The target is a DUF433 domain-containing protein from Halobacteria.

Target sequence: MSSPEVVRTPDVLDGEPRLAETDISVLEVWSYVRELEWSHTETACHLSVSEPQIRAAVDYCEANPEEIAAVQEARRDREAAMAADLDV

Starting nanobody, numbered sequentially along the chain: QVQLVESGGGLVQAGDSLRLSCAASGRTAGLSAMAWFRQAPGKEREFVAAITLEGGSTYYADSVRGRFTISKDNAKNTVNLRMNSLKSEDTAIYYCAAAPFYYYTTIASSSNYHYWGQGTQVTVSS

The two are predicted to dock like this:
């Protein structure tokens, strides 16, 4: 396999690691599998992706804990800035 | 699995205040955001307010900003909606919603939320 299953693109999800060819953050996959303890099969079905893609996202988060922590911190910073100015 | 139970709905007069509560139970440690939506007869479900559970950031629909306040009580896994200066157009079924993950750009979208309560009726008479 020559193409990575997880990619980062500056203009997609603010550069967050995501499943290739989707707008699905690896953090979303992590939340379902590790926080809610869904199976890979349930998660793949819910997100309309394959089980190998779910496995790739989980593996990415586990292999890159410092990167993931930095992504989560960046999300909190953007969230705080947007909440102060957001008029929904 | 997460279960959401709303309470506090009822019949009130225009200008009154009302406080809705949503108690979350089950595997609540994995939740990242909670929100209130409402649906009036003949209308689509619409966003009211949301709060992030770690950071406490709040988001409001224009129609309720300045009148409603969303807050959380982490010790009780509850989220509250204090509704002041109620108007007849606030009459709706109010739904609590929760998500294990959110995109800040879509936090007001109902599709972001995985868990939903059964709803509580709020009726504001003039």

The structures and binding effects here all came from computation, not measurement.

The first trial was P100Y, in the binder's CDR3 loop. Taken alone, this variant was predicted to bind about as tightly as the starting design. The proline had rested against the target's Y32 and L36, whereas the tyrosine kept only L36, and binder H114 lost its contact with target W38. The larger ring brought no net benefit, so the starting design remained the reference, the best design so far and the base for the next substitution.

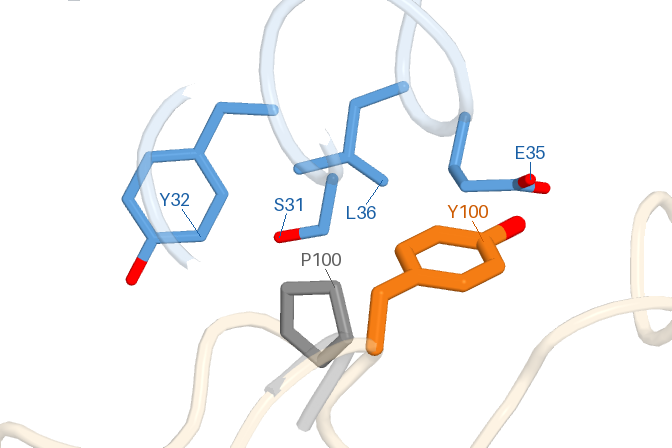
P100Y beside target S31, Y32, E35 and L36, with the old side chain in gray, the new one in orange and target residues in blue. Only one of the repeated predictions is pictured each time, with dashes for its possible hydrogen bonds; the description keeps to bonds found in a majority of the models.

Introducing F101V, one position along, was predicted to lower binding sharply. The phenylalanine had lain against target S25, L27, E28 and R75, and with valine the binder could no longer be placed reliably on the target. A short, branched side chain probably could not span the surface that the ring had covered.

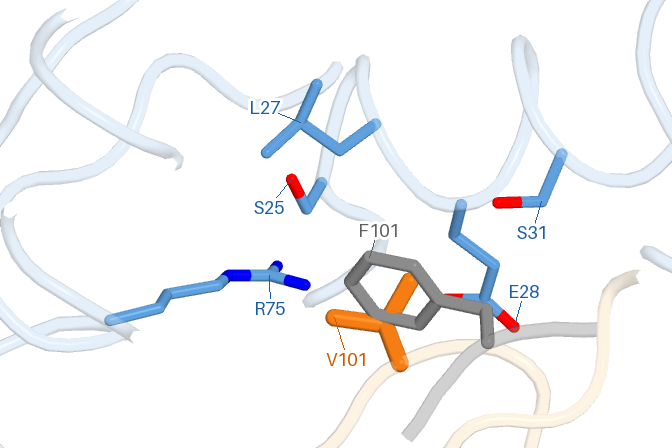
F101V among target S25, L27, E28, S31 and R75.

With P100R/Y104F, the modelled binder held the target far less firmly. In the reference, binder P100 met target Y32 and L36, while binder Y104 leaned on target R78 and M82. The variant gave no trustworthy arrangement to compare. A charge beside a hydrophobic patch might have hurt, as might the missing hydroxyl, but the trial could not separate the two.

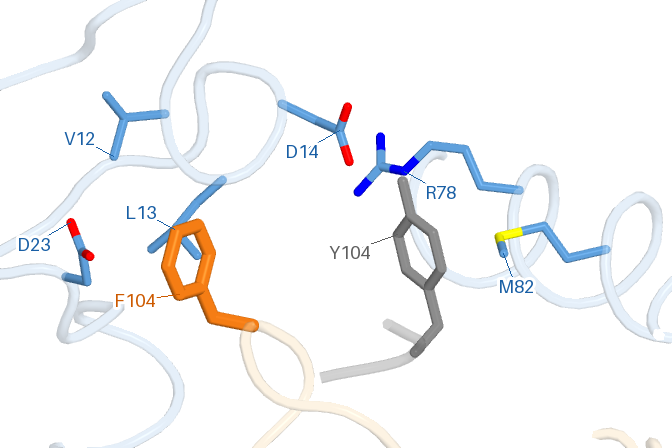
Y104F, laid onto the earlier design's pose, near target V12, L13, D14, D23, R78 and M82.

If I had to sum up the prediction for G55L in a few words, they'd be "far better". This CDR2 glycine had made no lasting contact, but leucine settled against target R76 and E79, and binder H114 also picked up target H46. Arginine and glutamate carry their charges at the ends of hydrocarbon stems, which likely gave the leucine a nonpolar surface to cover. The G55L variant became the reference.

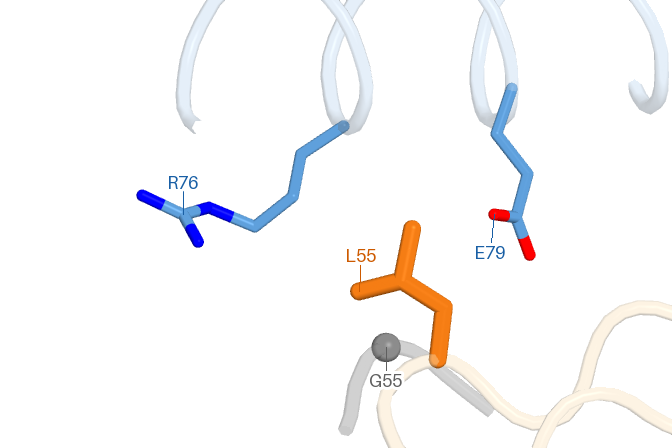
G55L next to target R76 and E79.

Here was the call for F101D: predicted binding was down, by a wide margin. The reference's phenylalanine touched target S25, L27, E28, S31 and R75, while the aspartate variant had no convincing way to dock. As with valine, losing the broad ring was the likely problem, perhaps compounded by a negative charge near target E28.

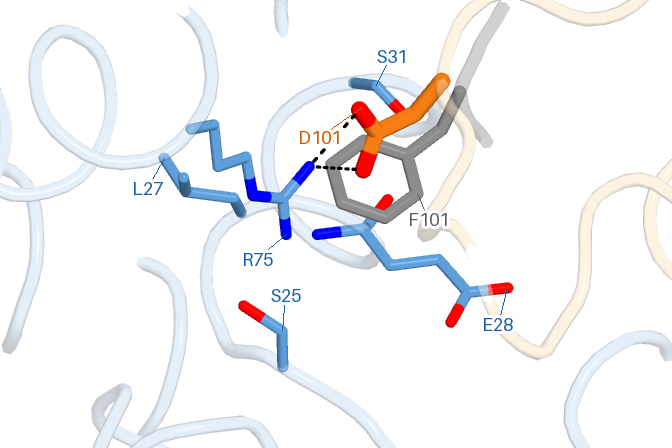
F101D among target S25, L27, E28, S31 and R75.

As for G30R/Y102M, the binder was expected to bind much more loosely. In CDR1, G30 had only grazed target E35, and arginine made fuller contact with E35 and L36. At binder position 102, methionine preserved the backbone hydrogen bond to target R75 but gave up the tyrosine's packing and hydrogen bond with target E79. That loss may have outweighed the new contacts, though neither substitution was tested alone.

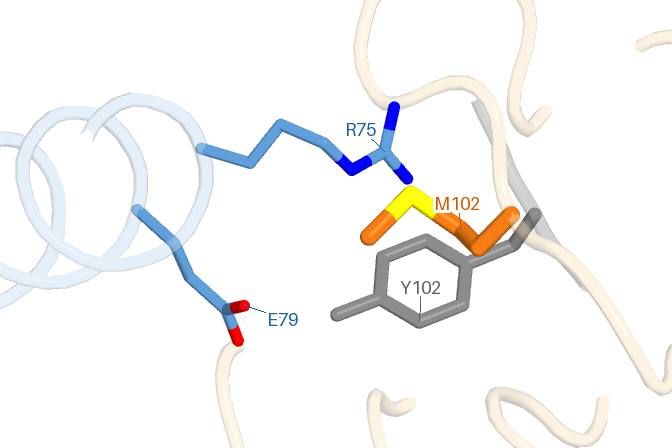
Y102M with target R75 and E79.

Taken together, the substitutions Y59S/Y104L were predicted to tighten binding. Binder position 59 stayed at the fringe, brushing target E79 as tyrosine and D87 as serine. Position 104 changed partners, from target M82 as tyrosine to E79 as leucine. The smaller side chains may have let the surfaces fit more comfortably, but the gain could be assigned only to the pair. Both joined G55L in the reference.

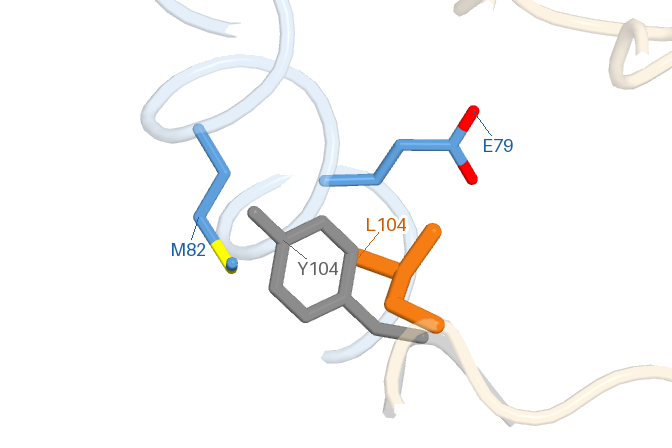
Y104L with target E79 and M82.

Introducing Y115L, at the end of CDR3, raised the computed binding. The tyrosine had sat against target L36. Leucine made no consistent contact in this model, and the neighbouring binder residue H114 took up contact with L36 instead. Removing the ring may have given the histidine room, although the contacts offered only a partial explanation. Y115L was carried forward.

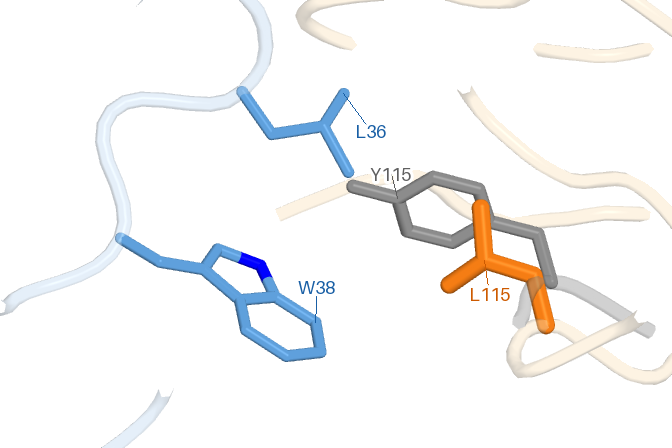
Y115L near target L36 and W38.

With P100Y, tried again on the updated reference, the binder was predicted to hold the target more firmly. Proline had touched target S31, Y32 and L36, while tyrosine lay against E35 and L36. Over in CDR1, binder R27 gained hydrogen bonds to the backbone of target R34 and E35, plus a salt bridge with E35. There were losses too: binder F101 left target S31, binder Y102 stopped packing against target E79, and binder Y103 lost a hydrogen bond to the backbone of target D23.

The new polar contacts may have more than covered those costs. A substitution that had been neutral in the starting design now helped, presumably because the intervening changes had altered how the binder sat. P100Y entered the reference.

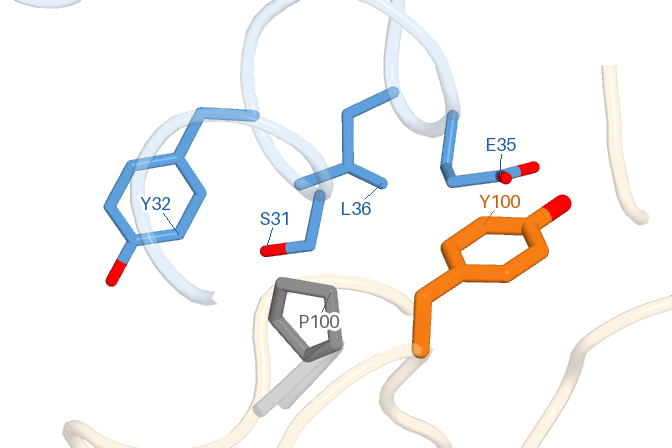
P100Y beside target S31, Y32, E35 and L36.

In a word, the prediction for the reversion L55G was "worse". Leucine had covered target R76, E79 and A80, and glycine managed only a glancing contact with E79. This agreed with the earlier trial at position 55 and suggested that a side chain against this helix still mattered after the other changes. The reference kept its leucine.

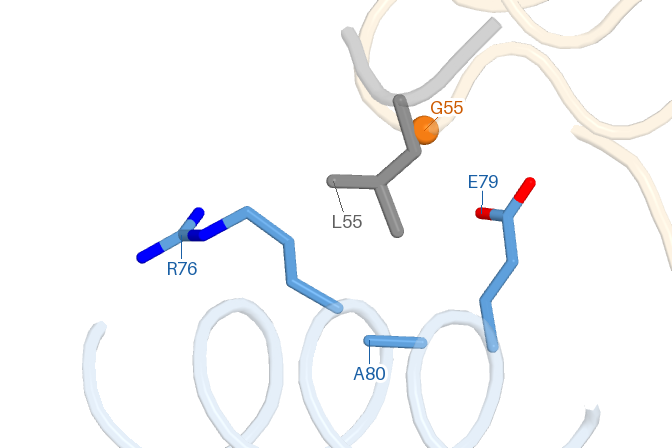
L55G next to target R76, E79 and A80.

The call for Y102L/Y103R was that computed binding fell steeply. Leucine at 102 retained the backbone hydrogen bond to target R75 but not the hydrogen bond to E79. Binder Y103 had nestled against target L13, S25 and E28, hydrogen bonding to E28 and to the backbone of S25. Arginine exchanged all this for a salt bridge with target E28 and a hydrogen bond to the backbone of target D23.

Farther away, binder T58, S59 and Y60 lost their hydrogen bonds to L86 and D87 in the target's tail. Either substitution could have been responsible, but a complementary charge was evidently not enough to make up for removing both tyrosines.

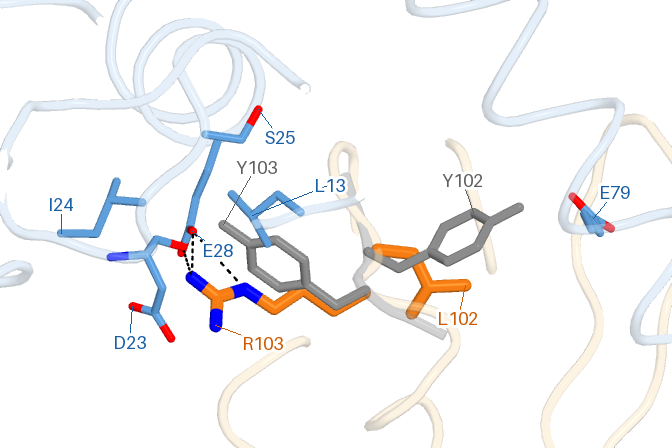
Y102L/Y103R with target L13, D23, I24, S25, E28 and E79.

As for G56Y, this binder was predicted to bind more loosely than the reference. The glycine had just skimmed target A84, and tyrosine found no steady partner, although binder Y102 regained its packing against target E79. The contacts did not explain the decline. One possibility is that CDR2 needed the backbone freedom of glycine here.

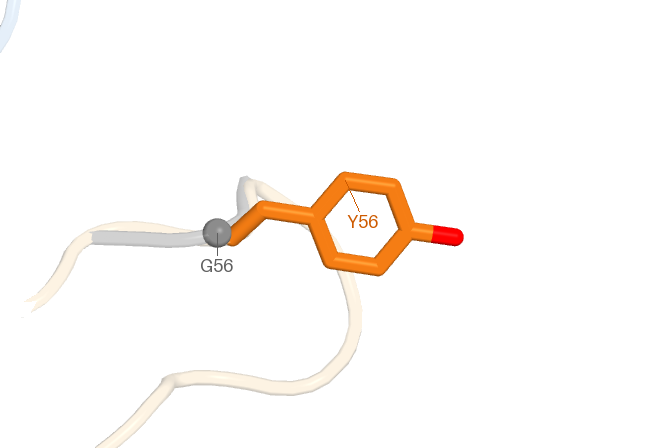
G56Y, with no target residue close enough to be drawn.

Taken alone, the Y102E variant was expected to bind far less tightly. The tyrosine had hydrogen bonded to target E79 and, through its backbone, to target R75, while glutamate left no dependable model of the complex. Repulsion from E79 was a plausible contributor. Methionine and leucine had both lost the E79 bond in their paired trials, so the common thread may have been the absence of a side chain able to donate it.

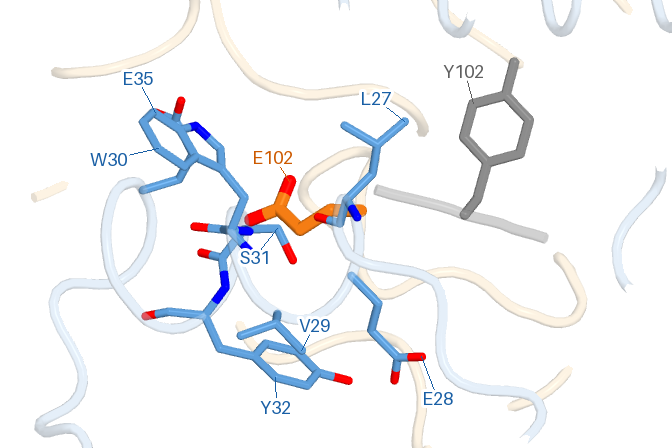
Y102E, laid onto the earlier design's pose, with target L27, E28, V29, W30, S31, Y32 and E35.

Introducing L55V left predicted binding essentially intact. Valine reached the same target residues as leucine, R76, E79 and A80, while binder S59 and Y102 added packing against target L86 and E79, respectively. This spot seemed to accept either aliphatic side chain. With no clear advantage for valine, the reference stayed as it was.

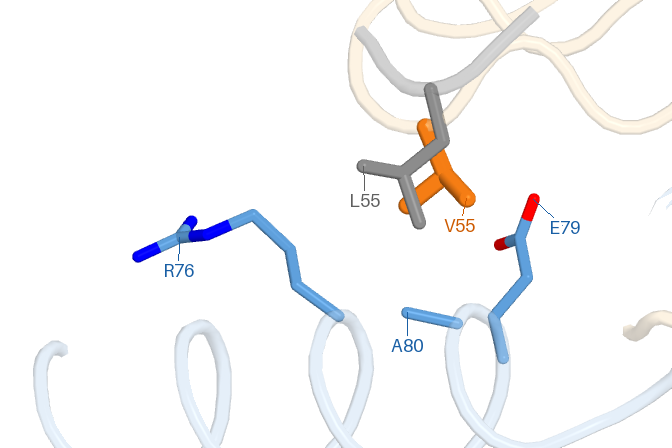
L55V next to target R76, E79 and A80.

With F101V/L104G, the binder's computed hold on the target was far weaker. Binder F101 had rested on target L27, E28 and R75, and binder L104 on target E79 and L86, but the variant settled into no credible position. F101V had already been very damaging alone in the starting design, so this trial revealed little about the separate cost of glycine at 104.

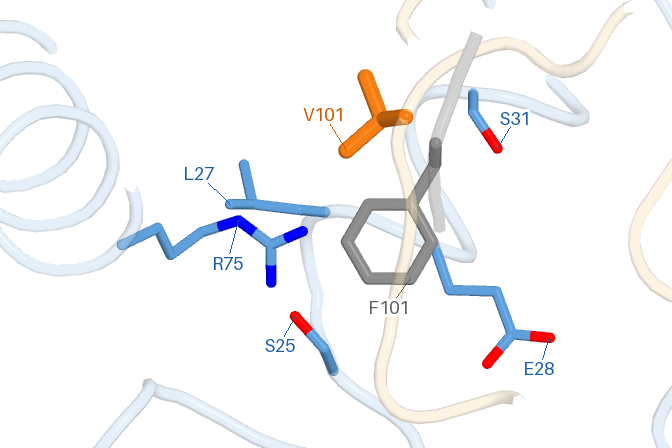
F101V, laid onto the earlier design's pose, among target S25, L27, E28, S31 and R75.

If I had to sum up the forecast for Y103N, it'd be "much worse". Asparagine made a hydrogen bond to target R75, but gone were the tyrosine's packing against target L13, S25 and E28 and its hydrogen bonds to E28 and the S25 backbone. Extra packing of binder R27 on target E37 and binder Y102 on target E79 did not compensate. The site appeared to favor tyrosine's combination of a flat ring and a polar tip, which neither asparagine nor the earlier arginine reproduced.

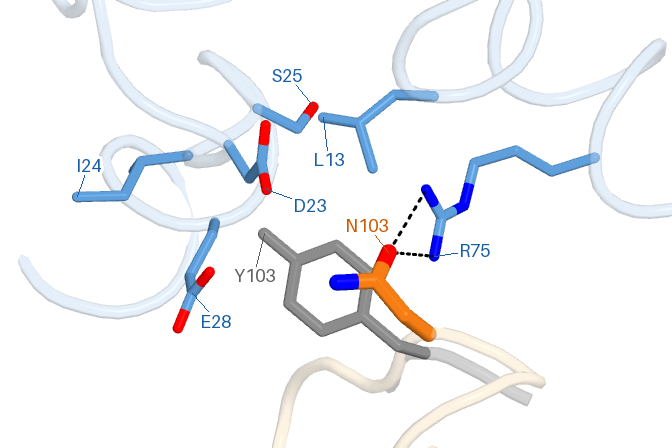
Y103N with target L13, D23, I24, S25, E28 and R75.

The best design overall was G55L/Y59S/P100Y/Y104L/Y115L. It was predicted to bind far better than the starting nanobody, and its interface was modelled with confidence.

Final sequence: QVQLVESGGGLVQAGDSLRLSCAASGRTAGLSAMAWFRQAPGKEREFVAAITLELGSTSYADSVRGRFTISKDNAKNTVNLRMNSLKSEDTAIYYCAAAYFYYLTTIASSSNYHLWGQGTQVTVSS

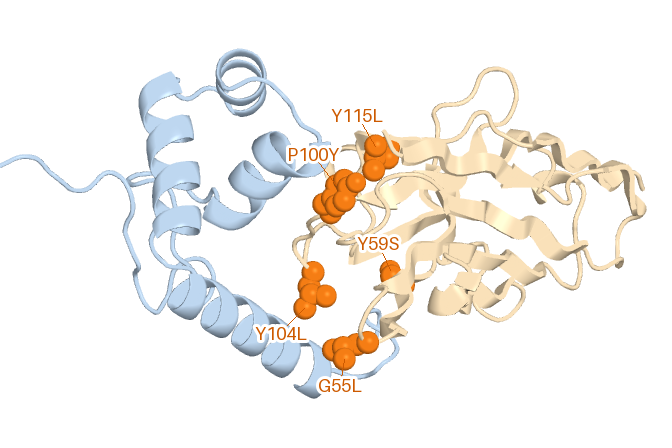
The whole final complex, with the target in pale blue, the binder in pale orange and the side chains that differ from the start as orange spheres.

Against this target, the predictions favored an aromatic core in CDR3. That meant phenylalanine at 101 to cover target L27, E28 and R75, tyrosine at 102 to hydrogen bond with target E79, and tyrosine at 103 to lie against target L13, S25 and E28 while bonding to the latter two. The clearest single gain came from an aliphatic side chain at binder position 55, facing the target helix that carries R76, E79 and A80, where leucine and valine served about equally well.

Around that core, the models preferred binder S59 and L104 as a pair, leucine at 115 near target L36, and tyrosine at 100, which helped only after the other changes were in place. Polar contacts lined the edges of the final model: binder R27 paired with target E35 and E37, binder E54 with target R76, and binder residues 58 to 60 and R65 with the target's acidic tail, though none of these contacts was tested in isolation.

The changes to avoid, by these predictions, were small or acidic residues at 101, glutamate at 102, asparagine at 103, a return to glycine at 55 and a bulky ring at 56. Every variant that replaced an aromatic residue at 101 to 103 was predicted to bind far worse, even when it offered a new hydrogen bond or salt bridge in exchange.